Q: The target is a DUF2267 domain-containing protein: MDVQDIVNTVSQKAGLDQATTEKVVGTIFSVLEHEAEGTSASSFFAKIPGADALAQKYDVMAAPAGGGGGFLSSLQGALGGVLGEKAGALVNGLAALKASGLDLAQIQKAGETLVQQAEAAAGPDLTNQVLGSVPSLKSHLGLG

The starting minibinder is: SEEEEEVEAIAIAEGVALAKRLLKKAKSPRTWFIYTLEAITYAIDLRDELMEELKKRRKKKNN

This is the structural model for those sequences.
């Protein structure tokens, strides 16, 4: 299963066109690349040929949201205590998706479908390791 | 402006509050990730809504 297979499935299930779905998937992968711990992220992307390239295409740290920089910086700082210090990539990525016209329901459905496809491609254990690689939030929330 | 700063502070506070509530319910890293997306999106949407309300109040005051 390569990244294009994942994009196709997310496109179908979330009801998004191909270009929008690539942006969503690439943006989420870019967030994982910036926030996840190295070995888990490397192993995860190795299971999905093309995922790394797509993440680089939609690098959330390369094109920060224009016009809203002060708000996004303040949001990042405030969420750092809840989500962990590396919440900045998440905030940037979601701001980019909102700028593309996606609403909350579309982002949620695409994200849920992407997680399901990632589990199919990389297995549930590695996928959970990557998603749980923000240990301060995991231990704070009591995830066991 | 001070009014705009207040709008942004409110949106941030509500987003953080939502993140705390949803993440207490997260029972897996998958659920944690989805709820994190929801909380951040809510903060951005709320800021936009409150900015539109502020613009309407300023327009109404000027009439």

All structures and outcomes discussed here are computed predictions, plausible but untested by experiment.

Up, down or flat: where does predicted binding go when the binder has valine in place of Ile12, lysine in place of Arg30 and tyrosine in place of Arg47?

A: Flat, so the starting design remains the parent, the one we build on. Val12 keeps isoleucine's contacts with target Phe71, Ser74 and Leu75, and Tyr47 meets target Phe71 as arginine does. Lys30, still positive, preserves the salt bridge to target Glu119.

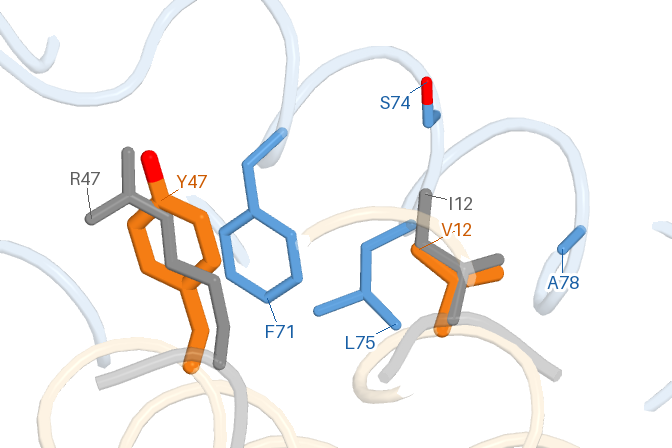
Valine in place of Ile12 and tyrosine in place of Arg47 near target Phe71, Ser74 and Leu75, with old side chains gray, new ones orange and target residues blue. These views use one predicted model apiece and draw its polar contacts as dashes; the text goes by what most predictions agree on, which may be fewer bonds.

Q: Do phenylalanine in place of Ile34, isoleucine in place of Leu37 and tyrosine in place of Arg47 do anything to binding at all?

A: Yes, they are predicted to strengthen it, and this design becomes the parent. Phe34 still covers target Gly111 and Glu112 and now reaches Val115, while Ile37 adds target Leu90 to its contact with Leu94. Glycine's lack of a side chain may leave room for the ring, though no mutation can take the credit alone.

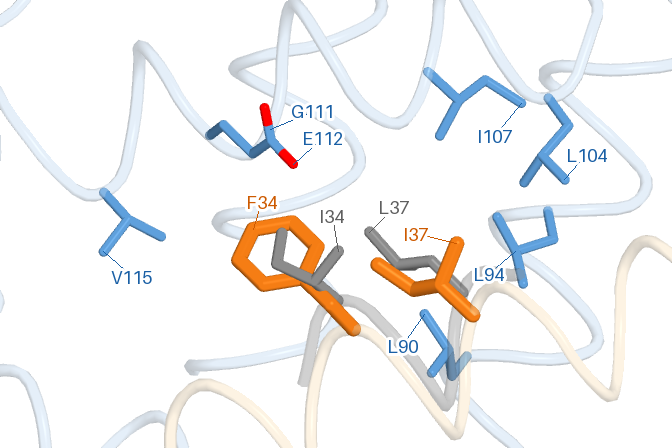
Phenylalanine in place of Ile34 and isoleucine in place of Leu37, with target Leu90, Leu94, Gly111 and Val115.

Q: Is binding impaired by valine in place of Ala19, glycine in place of Leu23 and methionine in place of Phe33?

A: Yes, in the prediction. Phe33 lies against target Leu32, Leu131 and Val134, whereas methionine retains only Val134. Gly23 gives up target Leu83, although Val19 picks it up. A flexible chain probably fills this hydrophobic patch less well than the ring.

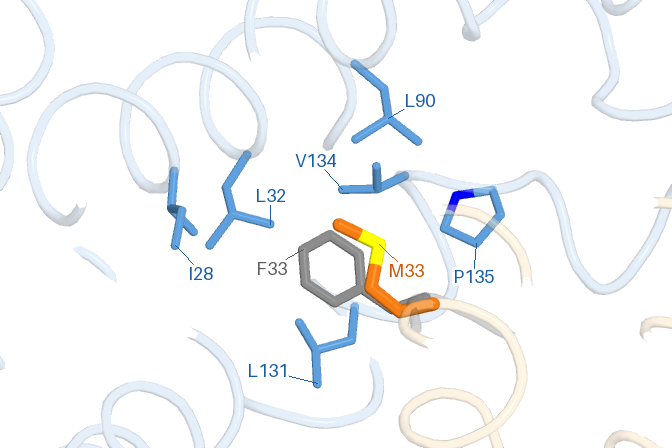
Methionine in place of Phe33, with target Leu32, Leu131 and Val134.

Q: Up, down or flat for phenylalanine in place of Leu23, tryptophan in place of Arg30 and tyrosine in place of Thr41?

A: Predicted binding is far down. Each ring reaches additional target residues, but Trp30 cannot make arginine's salt bridge to target Glu119. The binder's Ile37 and Ile40 also lose target Leu90 and Leu83, respectively, suggesting that the added bulk disturbs the central fit.

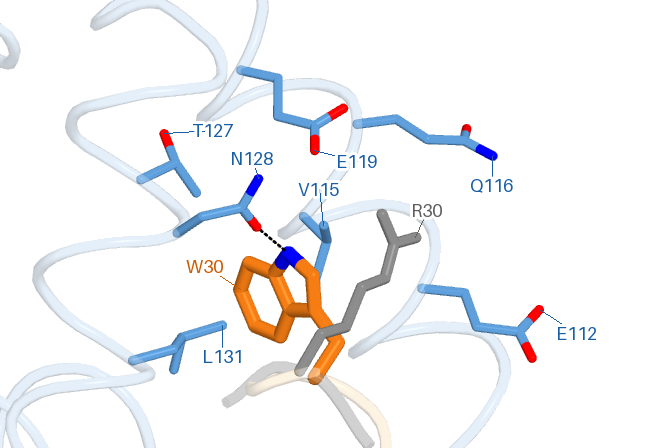
Tryptophan in place of Arg30, with target Val115, Glu119, Thr127 and Leu131.

Q: Does binding change with serine in place of Ala19, phenylalanine in place of Arg30 and valine in place of Ile44?

A: Yes, it is predicted to weaken greatly. The binder cannot be placed reliably, so its new contacts are unknown. In the parent, Arg30 pairs with target Glu119 and Ile44 meets target Leu72, Ala95 and Lys98; removing the charge and shortening the side chain may both hurt.

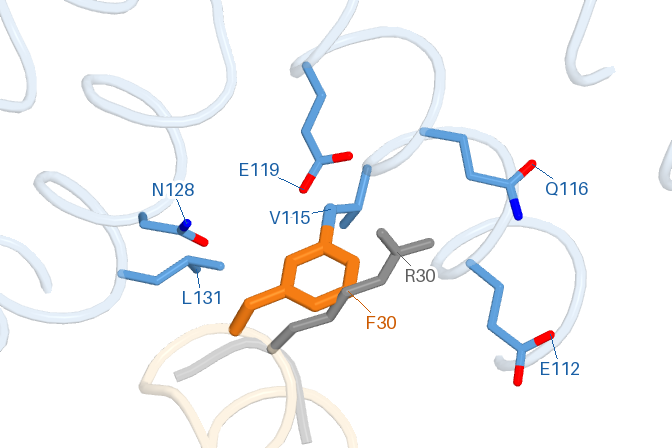
Phenylalanine in place of Arg30, with target Glu112, Val115 and Glu119.

Q: Is binding impaired by alanine in place of Pro29, arginine in place of Trp32 and valine in place of Thr41?

A: Not at all; it is predicted to improve, making this the parent. Val41 keeps target Lys98 and Leu104 and adds Leu94, which plausibly prefers a methyl to threonine's hydroxyl. Ala29 retains only target Leu131, and Arg32 largely gives up tryptophan's contacts with target Pro135, Leu137 and His140, so contacts explain the gain only partly.

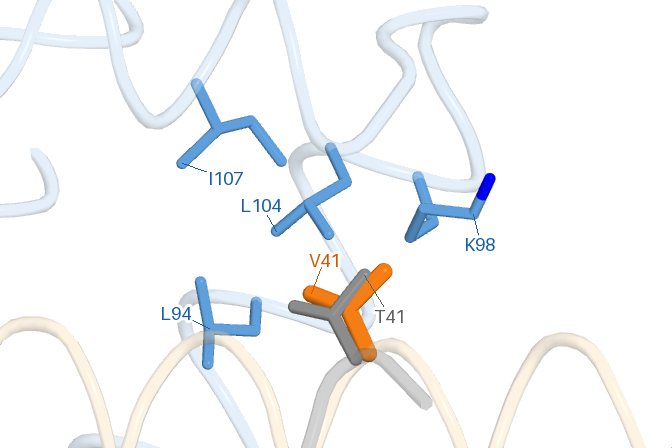
Valine in place of Thr41, with target Leu94, Lys98 and Leu104.

Q: Is binding up, down or flat with aspartate in place of Glu8, arginine in place of Phe34 and arginine in place of Tyr47?

A: Down, as modelled. Asp8 and Arg47 keep target Phe71. Arg34 gains a salt bridge to target Glu112 and a backbone hydrogen bond with Gln108, but leaves Gly111 and Val115, while the binder's Phe33 loses target Leu131 and Val134. The polar bonds apparently fail to repay the lost packing.

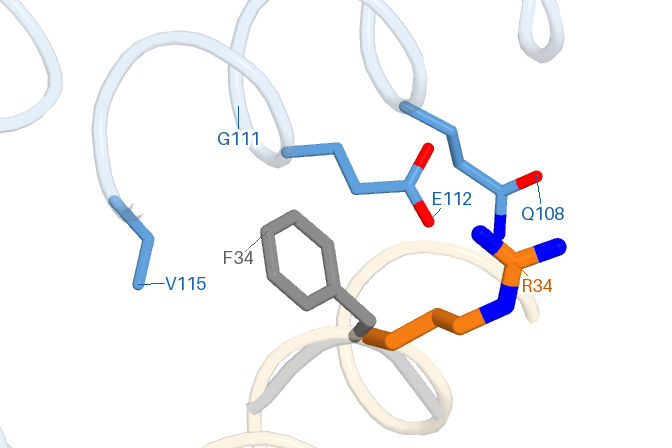
Arginine in place of Phe34, with target Gln108, Gly111, Glu112 and Val115.

Q: Do asparagine in place of Arg30, arginine in place of Phe34 and methionine in place of Ile37 have any effect?

A: Yes, they weaken predicted binding. Asn30 loses the parent's salt bridges to target Glu112 and Glu119. Arg34 pairs with that same Glu112 but covers less than the ring does, and Met37 loses target Leu90. Each could contribute.

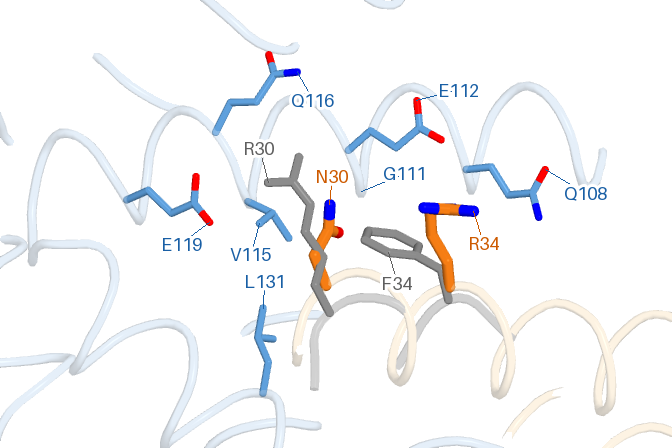
Asparagine in place of Arg30 and arginine in place of Phe34, with target Glu112, Val115 and Glu119.

Q: Does binding suffer with proline in place of Glu2, valine in place of Ile12 and arginine in place of Tyr47?

A: No, the prediction is stronger binding, and this design is the new parent. Binder position 2 has no lasting target contact either way, Val12 keeps target Phe71, Ser74 and Leu75, and Arg47 stays against target Phe71. These contacts do not explain the improvement.

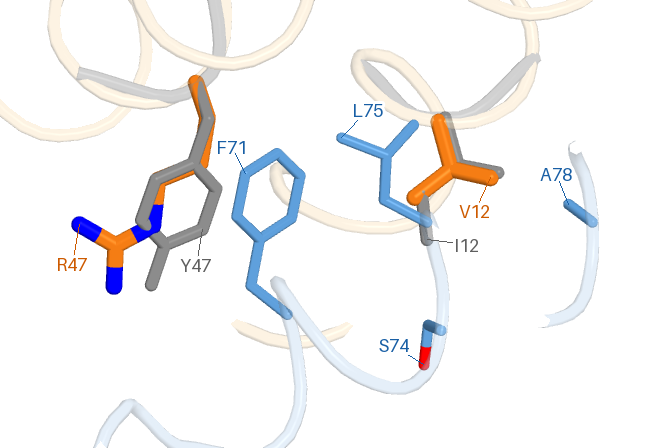
Valine in place of Ile12 and arginine in place of Tyr47, with target Phe71, Ser74 and Leu75.

Q: Up, down or flat with asparagine in place of Glu8, arginine in place of Glu38 and tyrosine in place of Arg47?

A: Flat in the prediction, so the parent stays. Asn8 and Tyr47 maintain contact with target Phe71, and the tyrosine adds target Gly68. Binder position 38 only grazes the target with either charge, which may be why the reversal is tolerated.

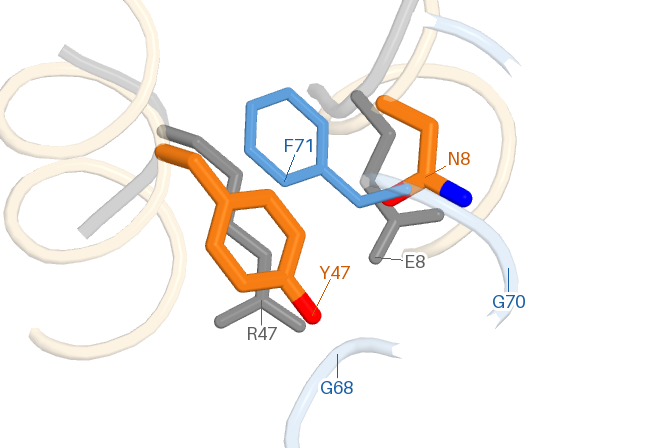
Asparagine in place of Glu8 and tyrosine in place of Arg47, with target Gly68 and Phe71.

Q: Do isoleucine in place of Arg32, leucine in place of Ala43 and threonine in place of Ile44 do anything to binding?

A: Yes, they are expected to weaken it sharply. Ala43 sits against target Leu75, yet the larger leucine only brushes it, and the binder's Val12 loses it too, suggesting crowding. The more polar Thr44 trades target Ala95 for Lys98, and Ile32 moves from target Leu137 to Pro135 and Lys138.

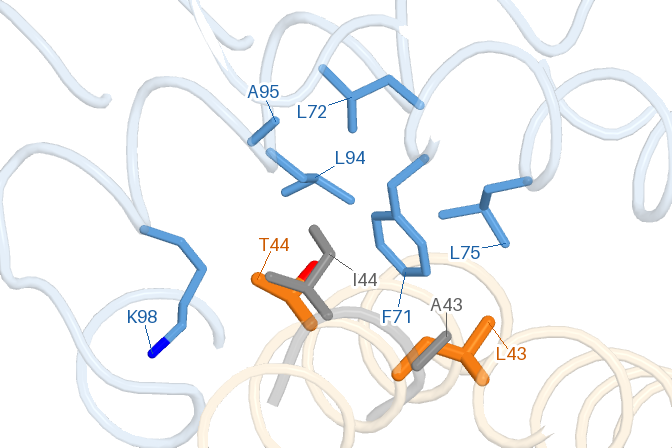
Threonine in place of Ile44 and leucine in place of Ala43, with target Leu75, Ala95 and Lys98.

Q: Is binding impaired by glutamine in place of Lys20 and phenylalanine in place of both Arg30 and Arg47?

A: Yes, severely, by prediction. Gln20 keeps target Val82, Phe47 keeps target Phe71, and Phe30 keeps target Val115 while adding Glu119. An uncharged ring probably suits that acidic neighbour poorly. The binder's Thr36 and Ile37 also lose target Pro135 and Leu90, respectively.

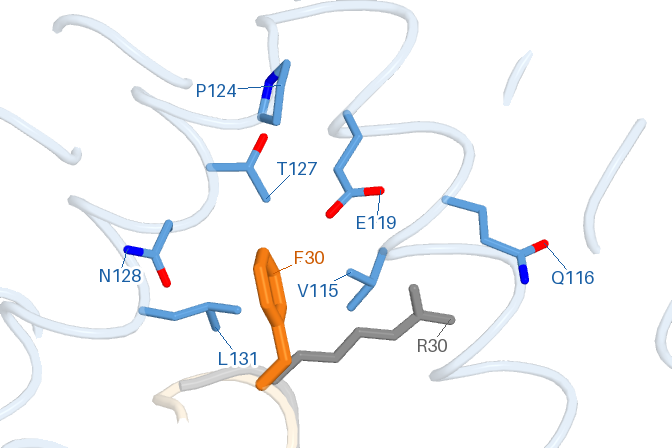
Phenylalanine in place of Arg30, with target Val115 and Glu119.

Q: Up, down or flat for phenylalanine in place of Ala11, lysine in place of Phe34 and methionine in place of Ile44?

A: Far down in the prediction, with no trustworthy bound arrangement to inspect. In the parent, little Ala11 meets target Phe71, Phe34 covers target Gly111, Glu112 and Val115, and Ile44 touches target Ala95. Crowding at the first site and losing the ring at the second are possible causes.

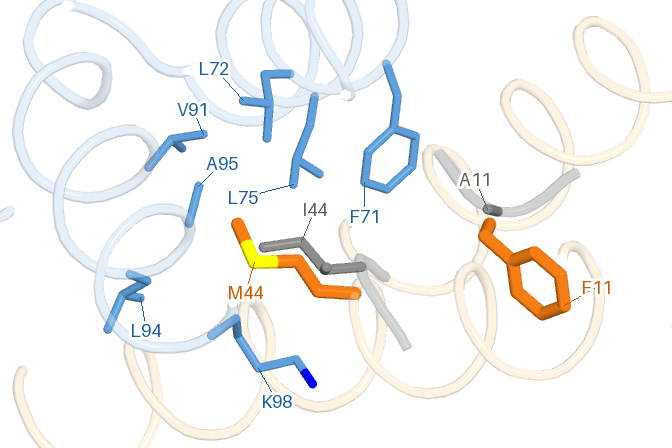
Methionine in place of Ile44 and phenylalanine in place of Ala11, with target Phe71, Leu75 and Ala95.

Q: Does anything happen to binding with isoleucine in place of Gly15, leucine in place of Val16 and methionine in place of Ile44?

A: Yes, computed binding is much weaker. Ile15 gains target Leu75 and Leu79, and Met44 reaches beyond target Ala95 to Leu94 and Lys98. However, the binder's Val12, Leu16 and Lys20 lose target Leu75, Leu79 and Val82, respectively. Extra bulk may prop the binder's first helix away.

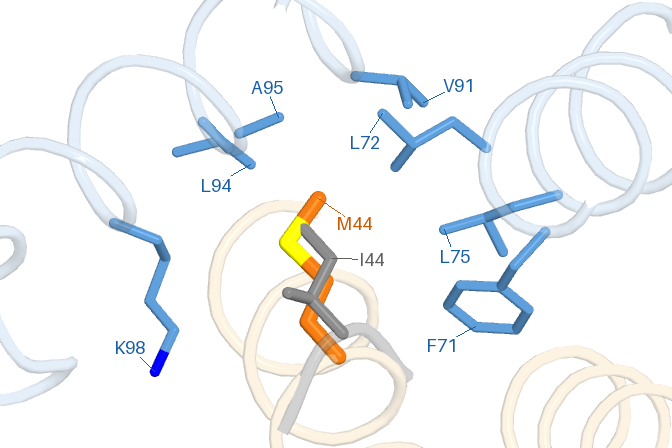
Methionine in place of Ile44, with target Leu94, Ala95 and Lys98.

Q: Is binding harmed by glutamine in place of Glu8, tryptophan in place of Phe34 and lysine in place of Ile44?

A: Yes, the predicted loss is large, and the binder sits differently. Trp34 abandons the patch around target Gly111 for Leu94, Leu104 and Leu141, and Lys44 loses target Ala95, although Gln8 hydrogen-bonds to the backbone of target Phe71. An oversized ring, or a charge facing nonpolar surface, could drive the shift.

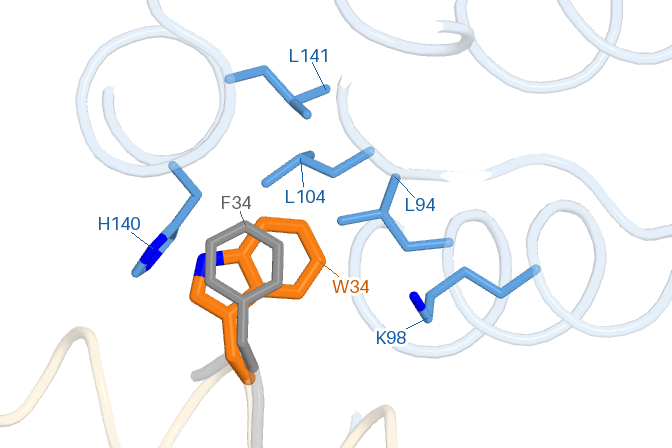
Tryptophan in place of Phe34, with the old binder overlaid on the new pose near target Leu94, Leu104 and Leu141.

Q: Up, down or flat with methionine in place of Ile37, valine in place of Ala43 and lysine in place of Asp45?

A: Steeply down, as computed. Lys45 replaces a salt bridge to target Lys98 with a like charge, though the binder's Asp48 takes up the pairing. Met37 again loses target Leu90. Val43 adds target Phe71 while the binder's Ala11 loses it, another hint of limited room.

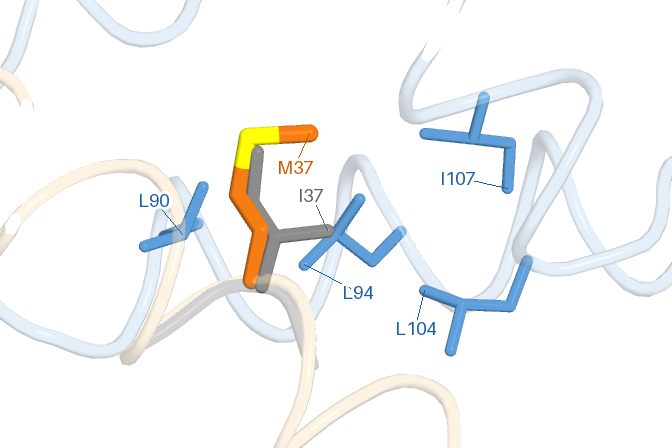
Methionine in place of Ile37, with target Leu90 and Leu94.

Q: Do aspartate in place of Gly15, phenylalanine in place of Leu23 and leucine in place of Ile44 affect binding at all?

A: Yes, they weaken modelled binding. Phe23 engages target Leu83 and Leu137, where leucine makes little contact, and Leu44 adds target Phe71 and Lys98. But the binder's Val41 loses target Lys98, and Asp15 puts a charge against hydrophobic target Leu75, which may outweigh those gains.

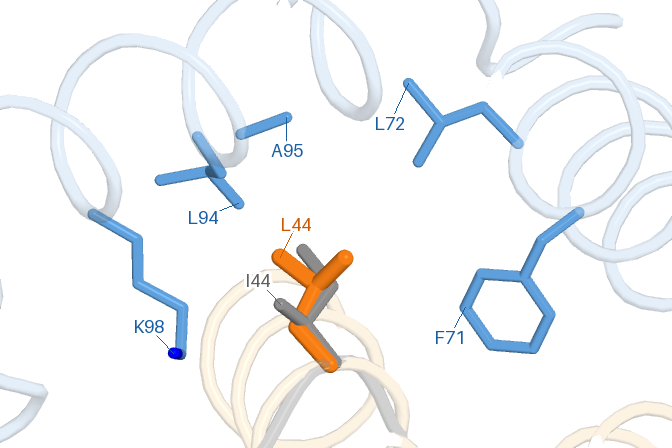
Leucine in place of Ile44, with target Phe71, Ala95 and Lys98.

Q: Is binding impaired by phenylalanine in place of both Lys20 and Leu23, with arginine in place of Phe33?

A: Yes, predicted binding falls heavily, and the binder's placement is too uncertain to give contacts. The parent's Phe33 rests on target Leu131 and Val134, an oily surface that probably cannot compensate arginine for shedding water. The new rings may share the blame.

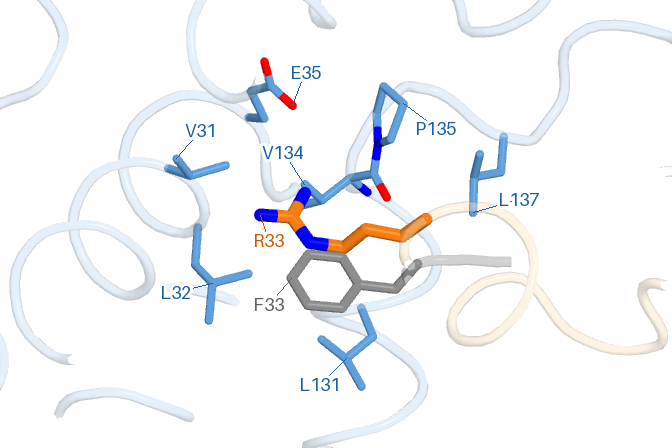
Arginine in place of Phe33, with the variant overlaid on the parent's pose near target Leu131, Val134 and Leu137.

Q: Up, down or flat for methionine in place of Glu8, asparagine in place of Arg32 and methionine in place of Ala43?

A: Down, by prediction. Met8 keeps target Phe71, but Asn32 loses target Leu137 and Met43 only skims target Leu75. The binder's first helix gains contacts around target Lys138 while losing Ala78 and Val82, perhaps because methionine does not fit alanine's space.

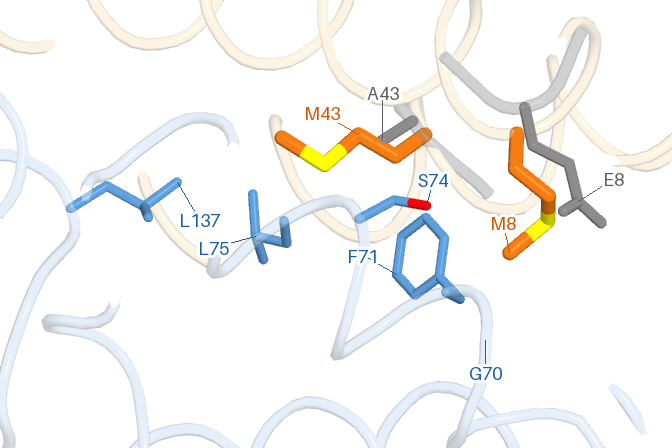
Methionine in place of both Glu8 and Ala43, with target Phe71, Leu75 and Leu137.

Q: Which design comes out best overall?

A: The current parent, predicted to bind far better than the start, with a confidently modelled interface. It carries proline in place of Glu2, valine in place of Ile12, alanine in place of Pro29, arginine in place of Trp32, phenylalanine in place of Ile34, isoleucine in place of Leu37 and valine in place of Thr41.

Its sequence is: SPEEEEVEAIAVAEGVALAKRLLKKAKSARTRFFYTIEAIVYAIDLRDELMEELKKRRKKKNN

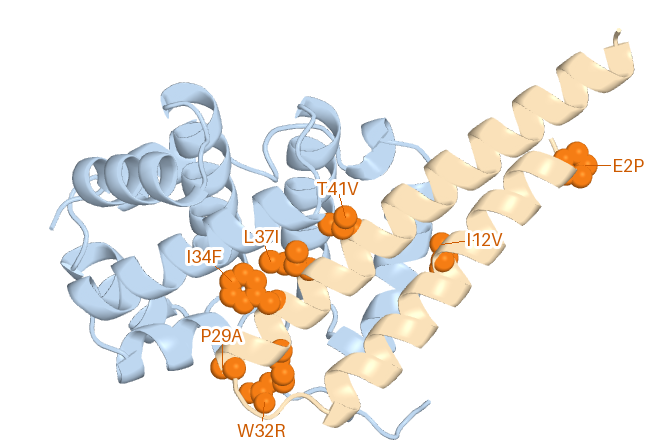
The whole final complex, with the target pale blue, the binder pale orange and side chains that differ from the start as orange spheres.

Q: What does this target want from a binder?

A: The predictions favor closely sized hydrophobic side chains along the binder's second helix, though grouped mutations make each preference an inference. That means Phe33 against target Leu131 and Val134, and Phe34 over target Gly111 and Val115. Branched Ile37, Ile40, Val41 and Ile44 cover the patch around target Leu90, Leu94 and Ala95. Charges flank this core: a positive side chain at binder position 30 near target Glu119, and Asp45 opposite target Lys98.

On the binder's first helix, compact Ala11, Val12 and Val16 suit the target surface from Phe71 to Leu79. Binder positions 8, 38 and 47 seem more forgiving. The predictions argue against enlarging the binder's Gly15 or Ala43, putting a ring at 30, placing a charge at 33 or 34, or replacing Ile44. Extra contacts appear to help little when they unsettle the existing fit.